User: The target is the head-tail adaptor protein from Micrococcaceae: MTDALHQVMVTAHVPTGATTPAPDGTPTKTRTRIDWGPCNFQPASSTEDRAGKHTVTGEYFISGPLDPRITAGSIITVAGNTYKVKAEPKHFASGILDHTEVNLLQQKG
The starting antibody Fv, numbered sequentially along each chain, is: VH: QVQLQQSGAELMKPGASVKISCKATGYTFGHYDIEWVKQRPGHGLEWIGEIDIQLGIIHYNEKFKGKATFTADKSSNTAYMQLSSLTSEDSAVYYCARRVQEGLKIVYYWGQGTSVTVSS VL: DIKMTQSPSSMYASLGERVTITCKASQDIGNMLNWFQQKPGKSPKTLIYRASNLADGVPSRFSGSGSGQDYSLTISSLEYEDMGIYYCLQHYYQPPTFGSGTKLEIK

Folding the sequences together gives this model.
Amino acid sequence: MTDALHQVMVTAHVPTGATTPAPDGTPTKTRTRIDWGPCNFQPASSTEDRAGKHTVTGEYFISGPLDPRITAGSIITVAGNTYKVKAEPKHFASGILDHTEVNLLQQKG
Amino acid sequence: QVQLQQSGAELMKPGASVKISCKATGYTFGHYDIEWVKQRPGHGLEWIGEIDIQLGIIHYNEKFKGKATFTADKSSNTAYMQLSSLTSEDSAVYYCARRVQEGLKIVYYWGQGTSVTVSS
Amino acid sequence: DIKMTQSPSSMYASLGERVTITCKASQDIGNMLNWFQQKPGKSPKTLIYRASNLADGVPSRFSGSGSGQDYSLTISSLEYEDMGIYYCLQHYYQPPTFGSGTKLEIK
């Protein structure tokens, strides 16, 4: 494989399904950090349409090494920007070019 | 130039609490994780946990749940770790570290450390 | 927790000597391994990230290698300023865990 397919390291904050009290007593969902990559991170689409409007959907696609730890509800950070996982990640474990694919929606930082 | 400046050494009595500060300079606070590490002679380095200040996500090593509490003040670019119910086993040097993720890099930049001594 | 077995725990070496320090992880950590140098009285400094990549400003005599469970840090020609304690860190599994350290002294 060429290095052109995996260009960034990614941090995923993956839900554990549990909560813990914060010091102020508020229930806080627990998450665990996963360092994932190298990944190919790219725009999913451009929304600049034929009407000439320059709309950025904030949708991205990321693929990386097979990692079933990455699940729906994860929060992804890449290069200081925050993204939510926009559906169930797809985990391809066929034995050939095993990988995980994730659709992302950028969050305001 | 120093990017993380920690508060000074603390001499504490058993049962007390101490709050260690970690002031960040030279970057936008809240775009990076701040991690905390304990160093005791003979015990090496232990990861205490992390805070993602932008997202408000905190993750503690189970070993330190109930011992360490993380907070942050974005207006002063300062992260804090409070250690409660101090014992002699809490005597250590405590580091904050900025974990930087940029392209293919995941590297750590460390504060100068804060020595905590708990007298018995 | 992932156990990082670091060897040797201490060593003496001569100036100009090739030095190798190893870390063995209890499971495959996917090259998510950093090497740190800590000089006396100082905080740790990143030498190597992702097993084999030299951090900015680190002399080229340092190199990292390995994969899976077995990793090495090499100093091709030891210099006086290289004395200190060296640590590996895995960050693939939570919690991140350090090797026990290798104290390197010049004889």
């Amino acid at each position: 494989m060429t290095d052109a397919l995996h260009q960034v390291m990614v941090t995923a904050h993956v839900p554990t399904g549990a909560t813990t009290p914060a010091p102020d007593g508020t229930p806080t969902k627990t998450r665990t950090r996963i360092d994932w990559g190298p990944c190919n991170f790219q725009p999913a689409s451009s929304t600049e349409d034929r009407a000439g409007k320059h709309t950025v959907t904030g949708e991205y696609f990321i693929s990386g090494p097979l990692d079933p730890r990455i699940t729906a509800g994860s929060i992804i950070t890449v290069a200081g920007n925050t993204y939510k996982v926009k559906a169930e990640p797809k985990h391809f474990a066929s034995g050939i070019l095993d990988h995980t694919e994730v659709n992302l929606l950028q969050q305001k930082g | 130039q120093v990017q993380l400046q920690q508060s000074g050494a603390e001499l504490m009595k058993p049962g007390a609490s101490v709050k260690i500060s970690c002031k960040a300079t030279g970057y936008t606070f809240g775009h990076y994780d701040i991690e905390w590490v304990k160093q005791r002679p003979g015990h090496g380095l232990e990861w205490i946990g992390e805070i993602d200040i932008q997202l408000g996500i905190i993750h503690y090593n189970e070993k330190f749940k109930g011992k360490a509490t993380f907070t942050a003040d974005k207006s002063s670019n300062t992260a804090y770790m409070q250690l409660s119910s101090l014992t002699s086993e809490d005597s250590a040097v405590y580091y904050c570290a900025r974990r930087v993720q940029e392209g293919l890099k995941i590297v750590y930049y460390w504060g100068q450390g804060t020595s905590v001594t708990v007298s018995s | 927790d992932i156990k990082m077995t670091q060897s040797p725990s201490s060593m003496y070496a001569s100036l100009g000597e090739r030095v190798t320090i190893t870390c063995k992880a209890s499971q495959d950590i996917g090259n998510m391994l950093n090497w740190f140098q800590q000089k006396p009285g100082k905080s740790p400094k990143t030498l190597i990230y992702r097993a084999s990549n030299l951090a900015d400003g680190v002399p080229s005599r340092f190199s990292g290698s390995g994969s899976g469970q077995d990793y090495s840090l090499t100093i091709s020609s030891l210099e006086y300023e290289d004395m200190g304690i060296y640590y590996c860190l895995q960050h693939y599994y939570q919690p991140p865990t350090f090797g026990s350290g290798t104290k390197l002294e010049i004889k």

Advisor: All structures and binding outcomes here are computed predictions, not measurements.

User: If we make VL Y92W/Y93T/Q94L, do we lose affinity?

Advisor: No, we gain predicted affinity, and this becomes the current lead. VL W92 keeps the tyrosine's contact and backbone hydrogen bond with target R69, which VL T93 still only grazes. VL L94 gives up a hydrogen bond to the target R33 backbone but lies against both T32 and R33. Extra nonpolar contact may help, though no single mutation can be credited.

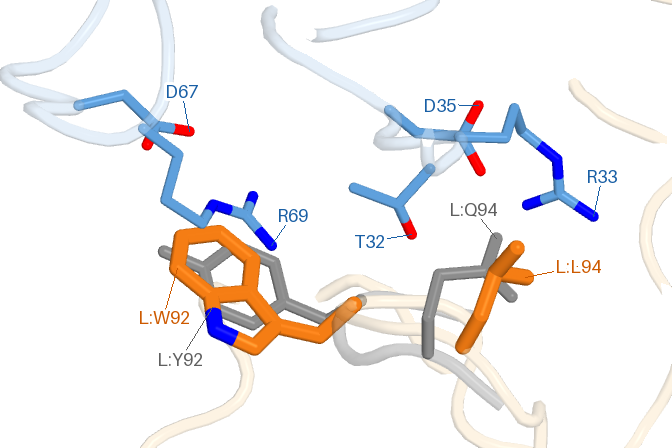
VL Y92W/Q94L near target T32, R33 and R69, with old side chains gray, new ones orange and target residues blue. These views use one predicted model apiece and draw its polar contacts as dashes; the discussion ignores those that don't recur across predictions.

User: Is binding to the target enhanced by the VH Q101V variant?

Advisor: Yes, predicted binding is enhanced, making this the current lead. In CDR-H3, valine loses glutamine's hydrogen bond to the target M9 backbone but still touches that methionine, which suggests a compact nonpolar group suits the spot.

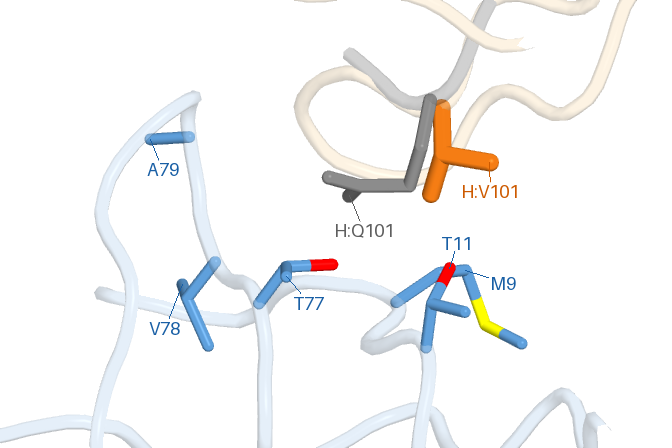
VH Q101V near target M9 and T11.

User: Does VH I57T/H59W/G103V with VL W92Y make the antibody bind better?

Advisor: No, it is predicted to bind far worse. VH T57 loses target H13, and neighboring the changed VH 103, L104 leaves target V8 and P38. These losses may outweigh VH W59 reaching target R31. The backbone hydrogen bonds at VH 103 and VL 92 survive.

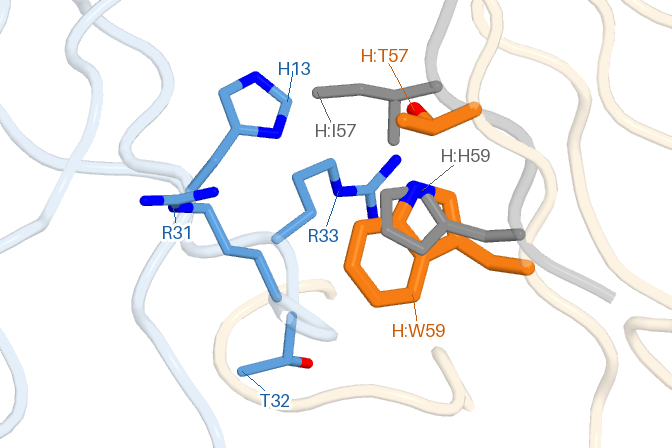
VH I57T/H59W near target H13, R31 and T32.

User: Tighter or looser after VH R99Y/L104M with VL W92N?

Advisor: Much looser in the prediction, with no reliable binding mode. In the current lead, VH R99 forms a salt bridge with target D35, VH L104 rests on target Q7, V8 and P38, and VL W92 meets target R69. Tyrosine cannot form that salt bridge, but any of the mutations could be responsible.

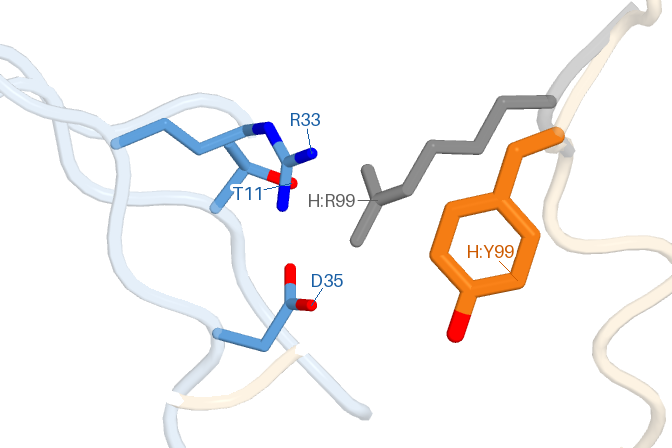
VH R99Y laid onto the earlier design's pose, near target R33 and D35.

User: If we make VH I106K, do we lose affinity?

Advisor: Yes, predicted affinity falls steeply. Isoleucine touches target M9 and D35, whereas lysine forms a salt bridge with D35 and loses M9. The new charge pair apparently cannot replace the hydrophobic contact.

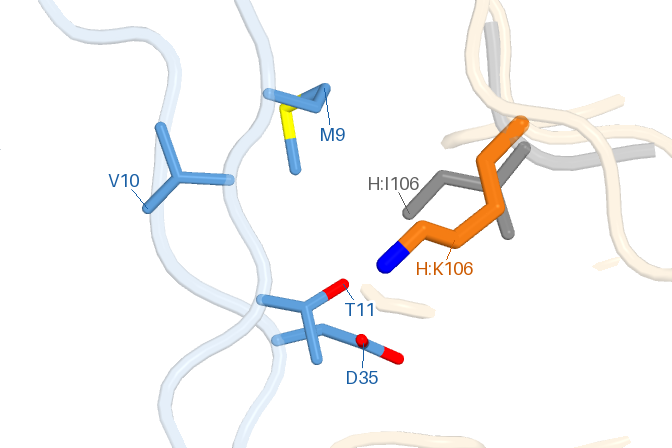
VH I106K near target M9 and D35.

User: Is binding enhanced by VH R99K/L104F with VL T93Y?

Advisor: No, predicted binding is greatly diminished, and the complex is uncertain. Lysine keeps the charge facing target D35 but lacks arginine's flat, hydrogen-bonding head, while phenylalanine adds bulk by target V8 and P38. Either could matter, as could the larger VL 93 near target R69.

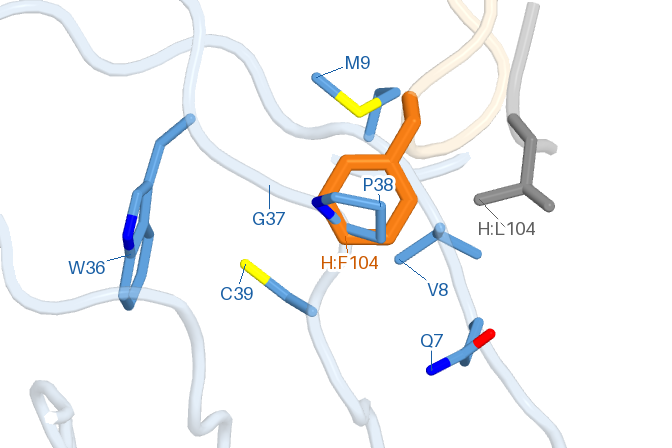
VH L104F laid onto the earlier design's pose, near target Q7, V8 and P38.

User: Does VH G103S/I106V with VL L94F improve binding?

Advisor: No, it is predicted to bind far worse, without a dependable pose. The mutations alter the glycine that pairs with the target M9 backbone, shorten the side chain against M9 and D35, and enlarge the one against target T32 and R33. Their effects cannot be separated.

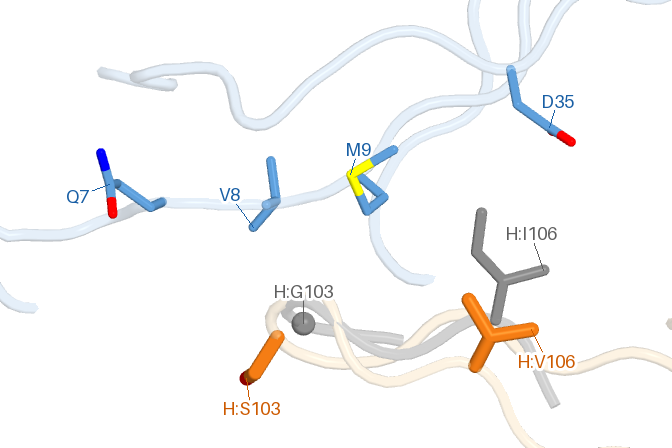
VH G103S/I106V laid onto the earlier design's pose, near target M9 and D35.

User: Tighter or looser after VH D52V/I57Y with VL M32L/P96E?

Advisor: Tighter, as modelled, and this becomes the current lead. VH V52 settles against target H13, which aspartate only brushed. VH Y57 keeps H13 and adds a hydrogen bond to target R31. VL E96 forms a salt bridge with target R33, which proline hardly reached, while VL L32 keeps target D35 but loses M9. The gain belongs to the set as a whole.

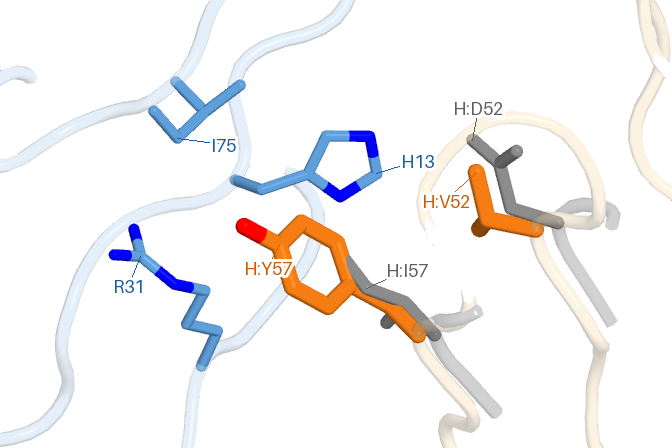
VH D52V/I57Y near target H13 and R31.

User: If we make VH V101E, do we lose affinity?

Advisor: Yes, predicted affinity drops sharply, and no trustworthy pose emerges. Valine sits against target M9, and a carboxylate beside that methionine, with target D35 nearby, is probably costly to bury.

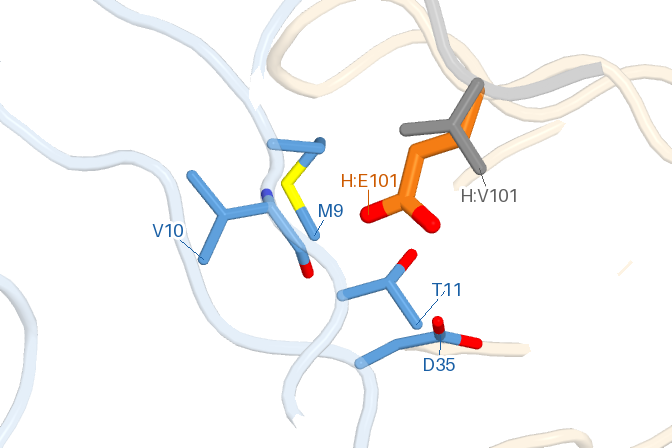
VH V101E laid onto the earlier design's pose, near target M9 and D35.

User: Is binding enhanced by VH Y57F/L104P with VL W92G?

Advisor: No, predicted binding is essentially unaltered, so the current lead stays. VH F57 loses the hydrogen bond to target R31 but reaches I75, and VH P104 only skims the Q7 region. VL G92 trades target R69 for a backbone hydrogen bond with D35. Gains and losses may cancel.

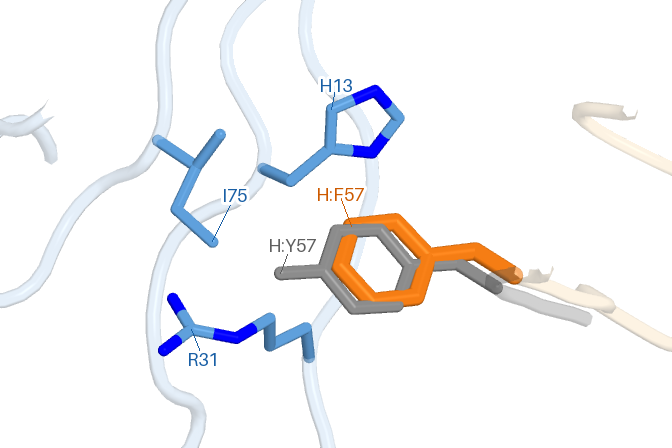
VH Y57F near target H13, R31 and I75.

User: Does VH Q54S/V101M with VL H91A/L94W give better binding?

Advisor: No, predicted binding is far worse. VH S54 and VL A91 lose hydrogen bonds to target T82 and D35, respectively, and VL W94 touches target T32 in place of R33. VH M101 extends from target M9 to V10 and D35, which seemingly does not compensate.

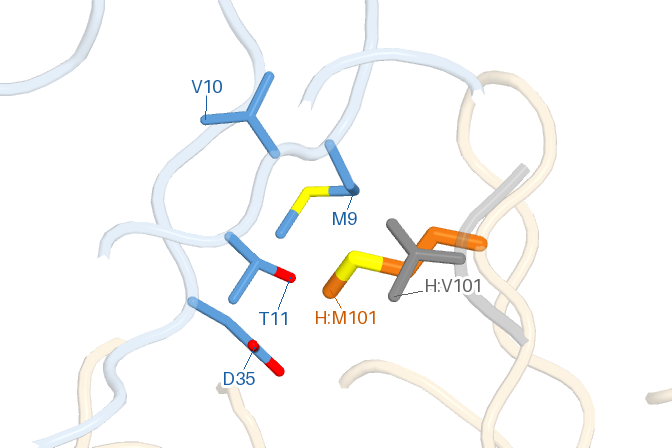
VH V101M near target M9, V10 and D35.

User: Tighter or looser after VH E35L/E50R/R99E with VL L32V?

Advisor: Far looser by prediction, with no credible pose. VH E35 and E50 both pair with target R33, and VH R99 with target D35. The variant removes these salt bridges and puts like charges opposite both target residues, a plausible cause. It also shortens VL 32 beside D35.

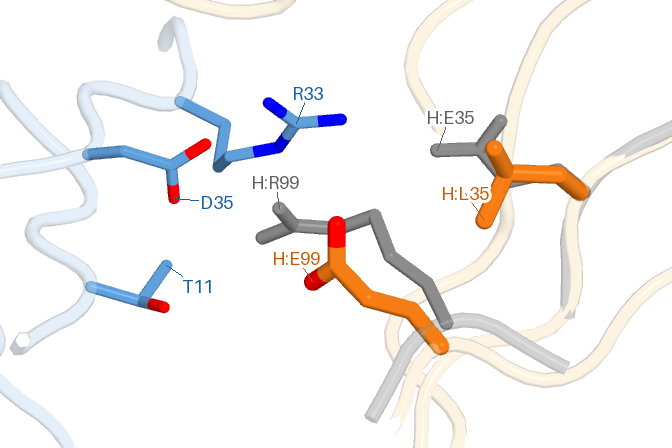
VH E35L/R99E laid onto the earlier design's pose, near target R33 and D35.

User: If we make VH V52S/H59Y/R99Q/G103L, do we lose affinity?

Advisor: No, predicted affinity is kept, and the current lead stands. VH S52 loses target H13, and VH Y59 keeps only T32 of the target's R31 to R33 stretch. VH L103 preserves the backbone bond to target M9. VH Q99 replaces the salt bridge to target D35 with a hydrogen bond and removes a positive charge near R33, so arginine is dispensable in this combination.

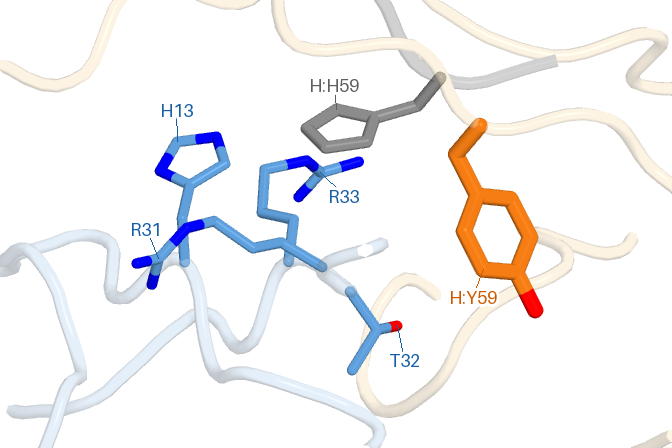
VH H59Y near target R31, T32 and R33.

User: Is binding enhanced by VH Y32I/D33Y/Q54E/Y57I?

Advisor: No, it is predicted to stay about level, and nothing is carried forward. VH Y33 gains hydrogen bonds to target H13 and T77, perhaps offsetting those that VH E54 and I57 lose to target T82 and R31. VH 32 has no stable target contact either way.

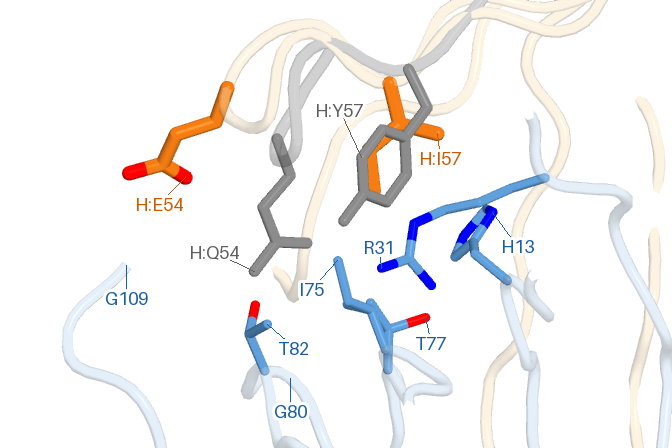
VH Q54E/Y57I near target H13, R31, I75 and T82.

User: Does VH Q54T/R99W with VL W92E bind the target better?

Advisor: No, it is predicted to bind far worse, and its placement is unreliable. The original residues engage target T82, D35 and R69, respectively. A bulky ring in place of the D35 salt bridge is one suspect, but it is not tested alone.

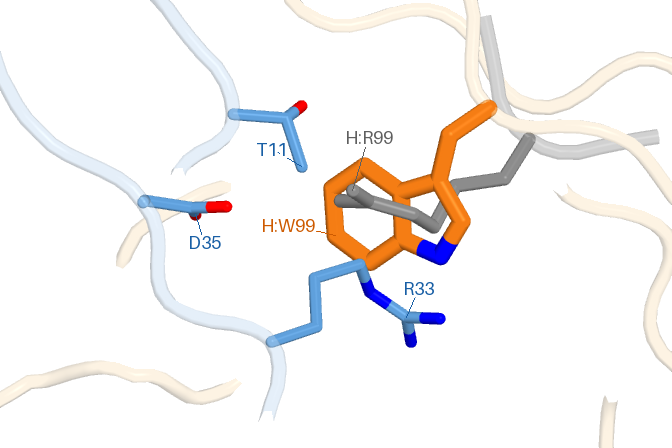
VH R99W near target T11, R33 and D35.

User: Tighter or looser after VH R99T?

Advisor: Much looser, as computed, with no convincing pose. Threonine is probably too short to reach target D35 as arginine and glutamine do. Length alone is not the whole story, since the lysine variant, with its other mutations, also fares poorly.

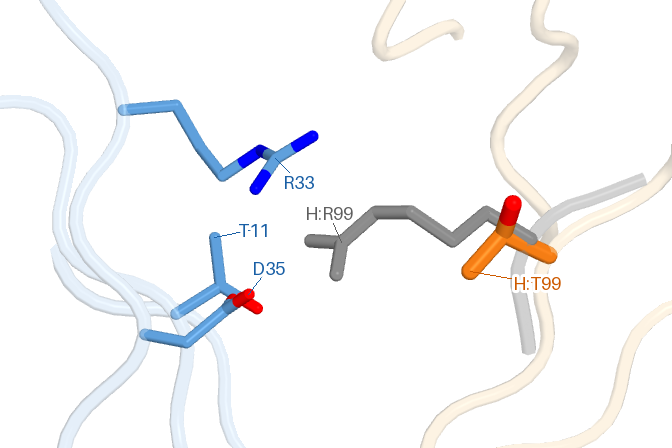
VH R99T laid onto the earlier design's pose, near target R33 and D35.

User: If we make VH L55Y/V101Y with VL R50I, do we lose affinity?

Advisor: Yes, predicted affinity falls heavily, and the antibody binds in a different pose. VH 55 moves from target H13 and T82 to around W36 and D67. VH 101 and VL 50 both leave target M9, for the T32 region and T30, respectively. The tyrosines may be too large for the original fit.

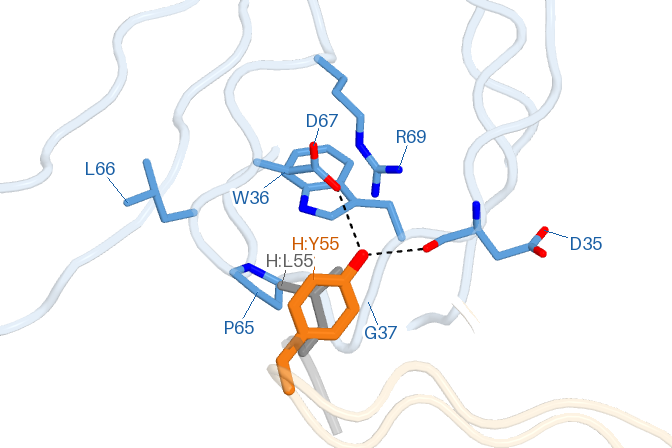
VH L55Y near target W36, P65 and D67, with the old binder laid onto the new pose.

User: Is binding enhanced by VL T93N?

Advisor: No, predicted binding is essentially unaltered, and the current lead is kept. Asparagine hydrogen-bonds to target R69, which threonine only grazes, but the bond may do little more than replace one to water.

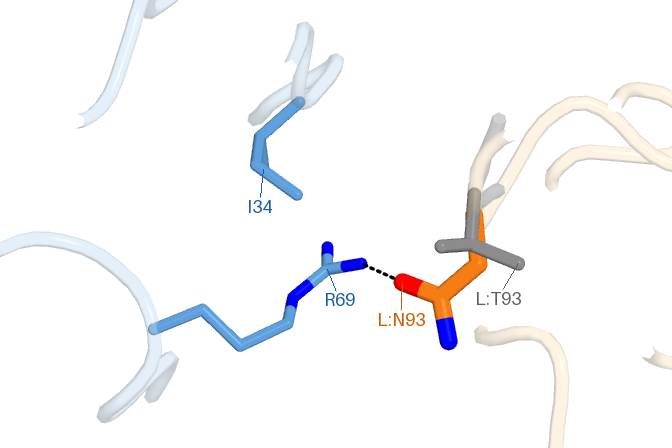
VL T93N near target I34 and R69.

User: Which design is best overall?

Advisor: The one carrying VH D52V/I57Y/Q101V and VL M32L/Y92W/Y93T/Q94L/P96E. It has a confident modelled interface and is predicted to bind far better than the start: VH: QVQLQQSGAELMKPGASVKISCKATGYTFGHYDIEWVKQRPGHGLEWIGEIVIQLGYIHYNEKFKGKATFTADKSSNTAYMQLSSLTSEDSAVYYCARRVVEGLKIVYYWGQGTSVTVSS VL: DIKMTQSPSSMYASLGERVTITCKASQDIGNLLNWFQQKPGKSPKTLIYRASNLADGVPSRFSGSGSGQDYSLTISSLEYEDMGIYYCLQHWTLPETFGSGTKLEIK

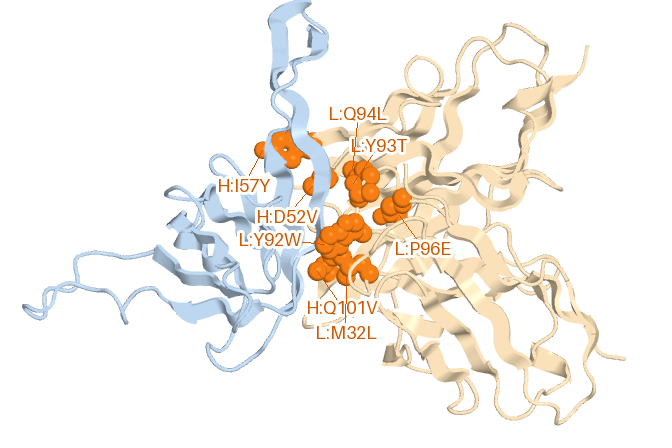
The final complex, with the target pale blue, the binder pale orange and side chains that differ from the start as orange spheres.

User: What does this target want from a binder?

Advisor: The predictions favor nonpolar side chains around target M9, namely VH V101 and I106, with backbone pairing from VH 103. They favor acidic partners for target R33 at VH 35, VH 50 and VL 96, and hydrogen-bond donors for target D35 at VL 91 and VH 99, where arginine serves, or glutamine in one combination.

Around target H13 and R31, the best design uses hydrophobic or aromatic residues at VH 52, 55 and 57, though the evidence comes from combined mutations. VH L104, VL W92 and VL L94 cover the target's V8, R69 and R33, and the first two can be replaced together with little predicted change.

The predictions argue against charge at VH 101 or 106, threonine at VH 99, and reversing the charges facing target R33 and D35 together. An added salt bridge or hydrogen bond does not by itself ensure better predicted binding.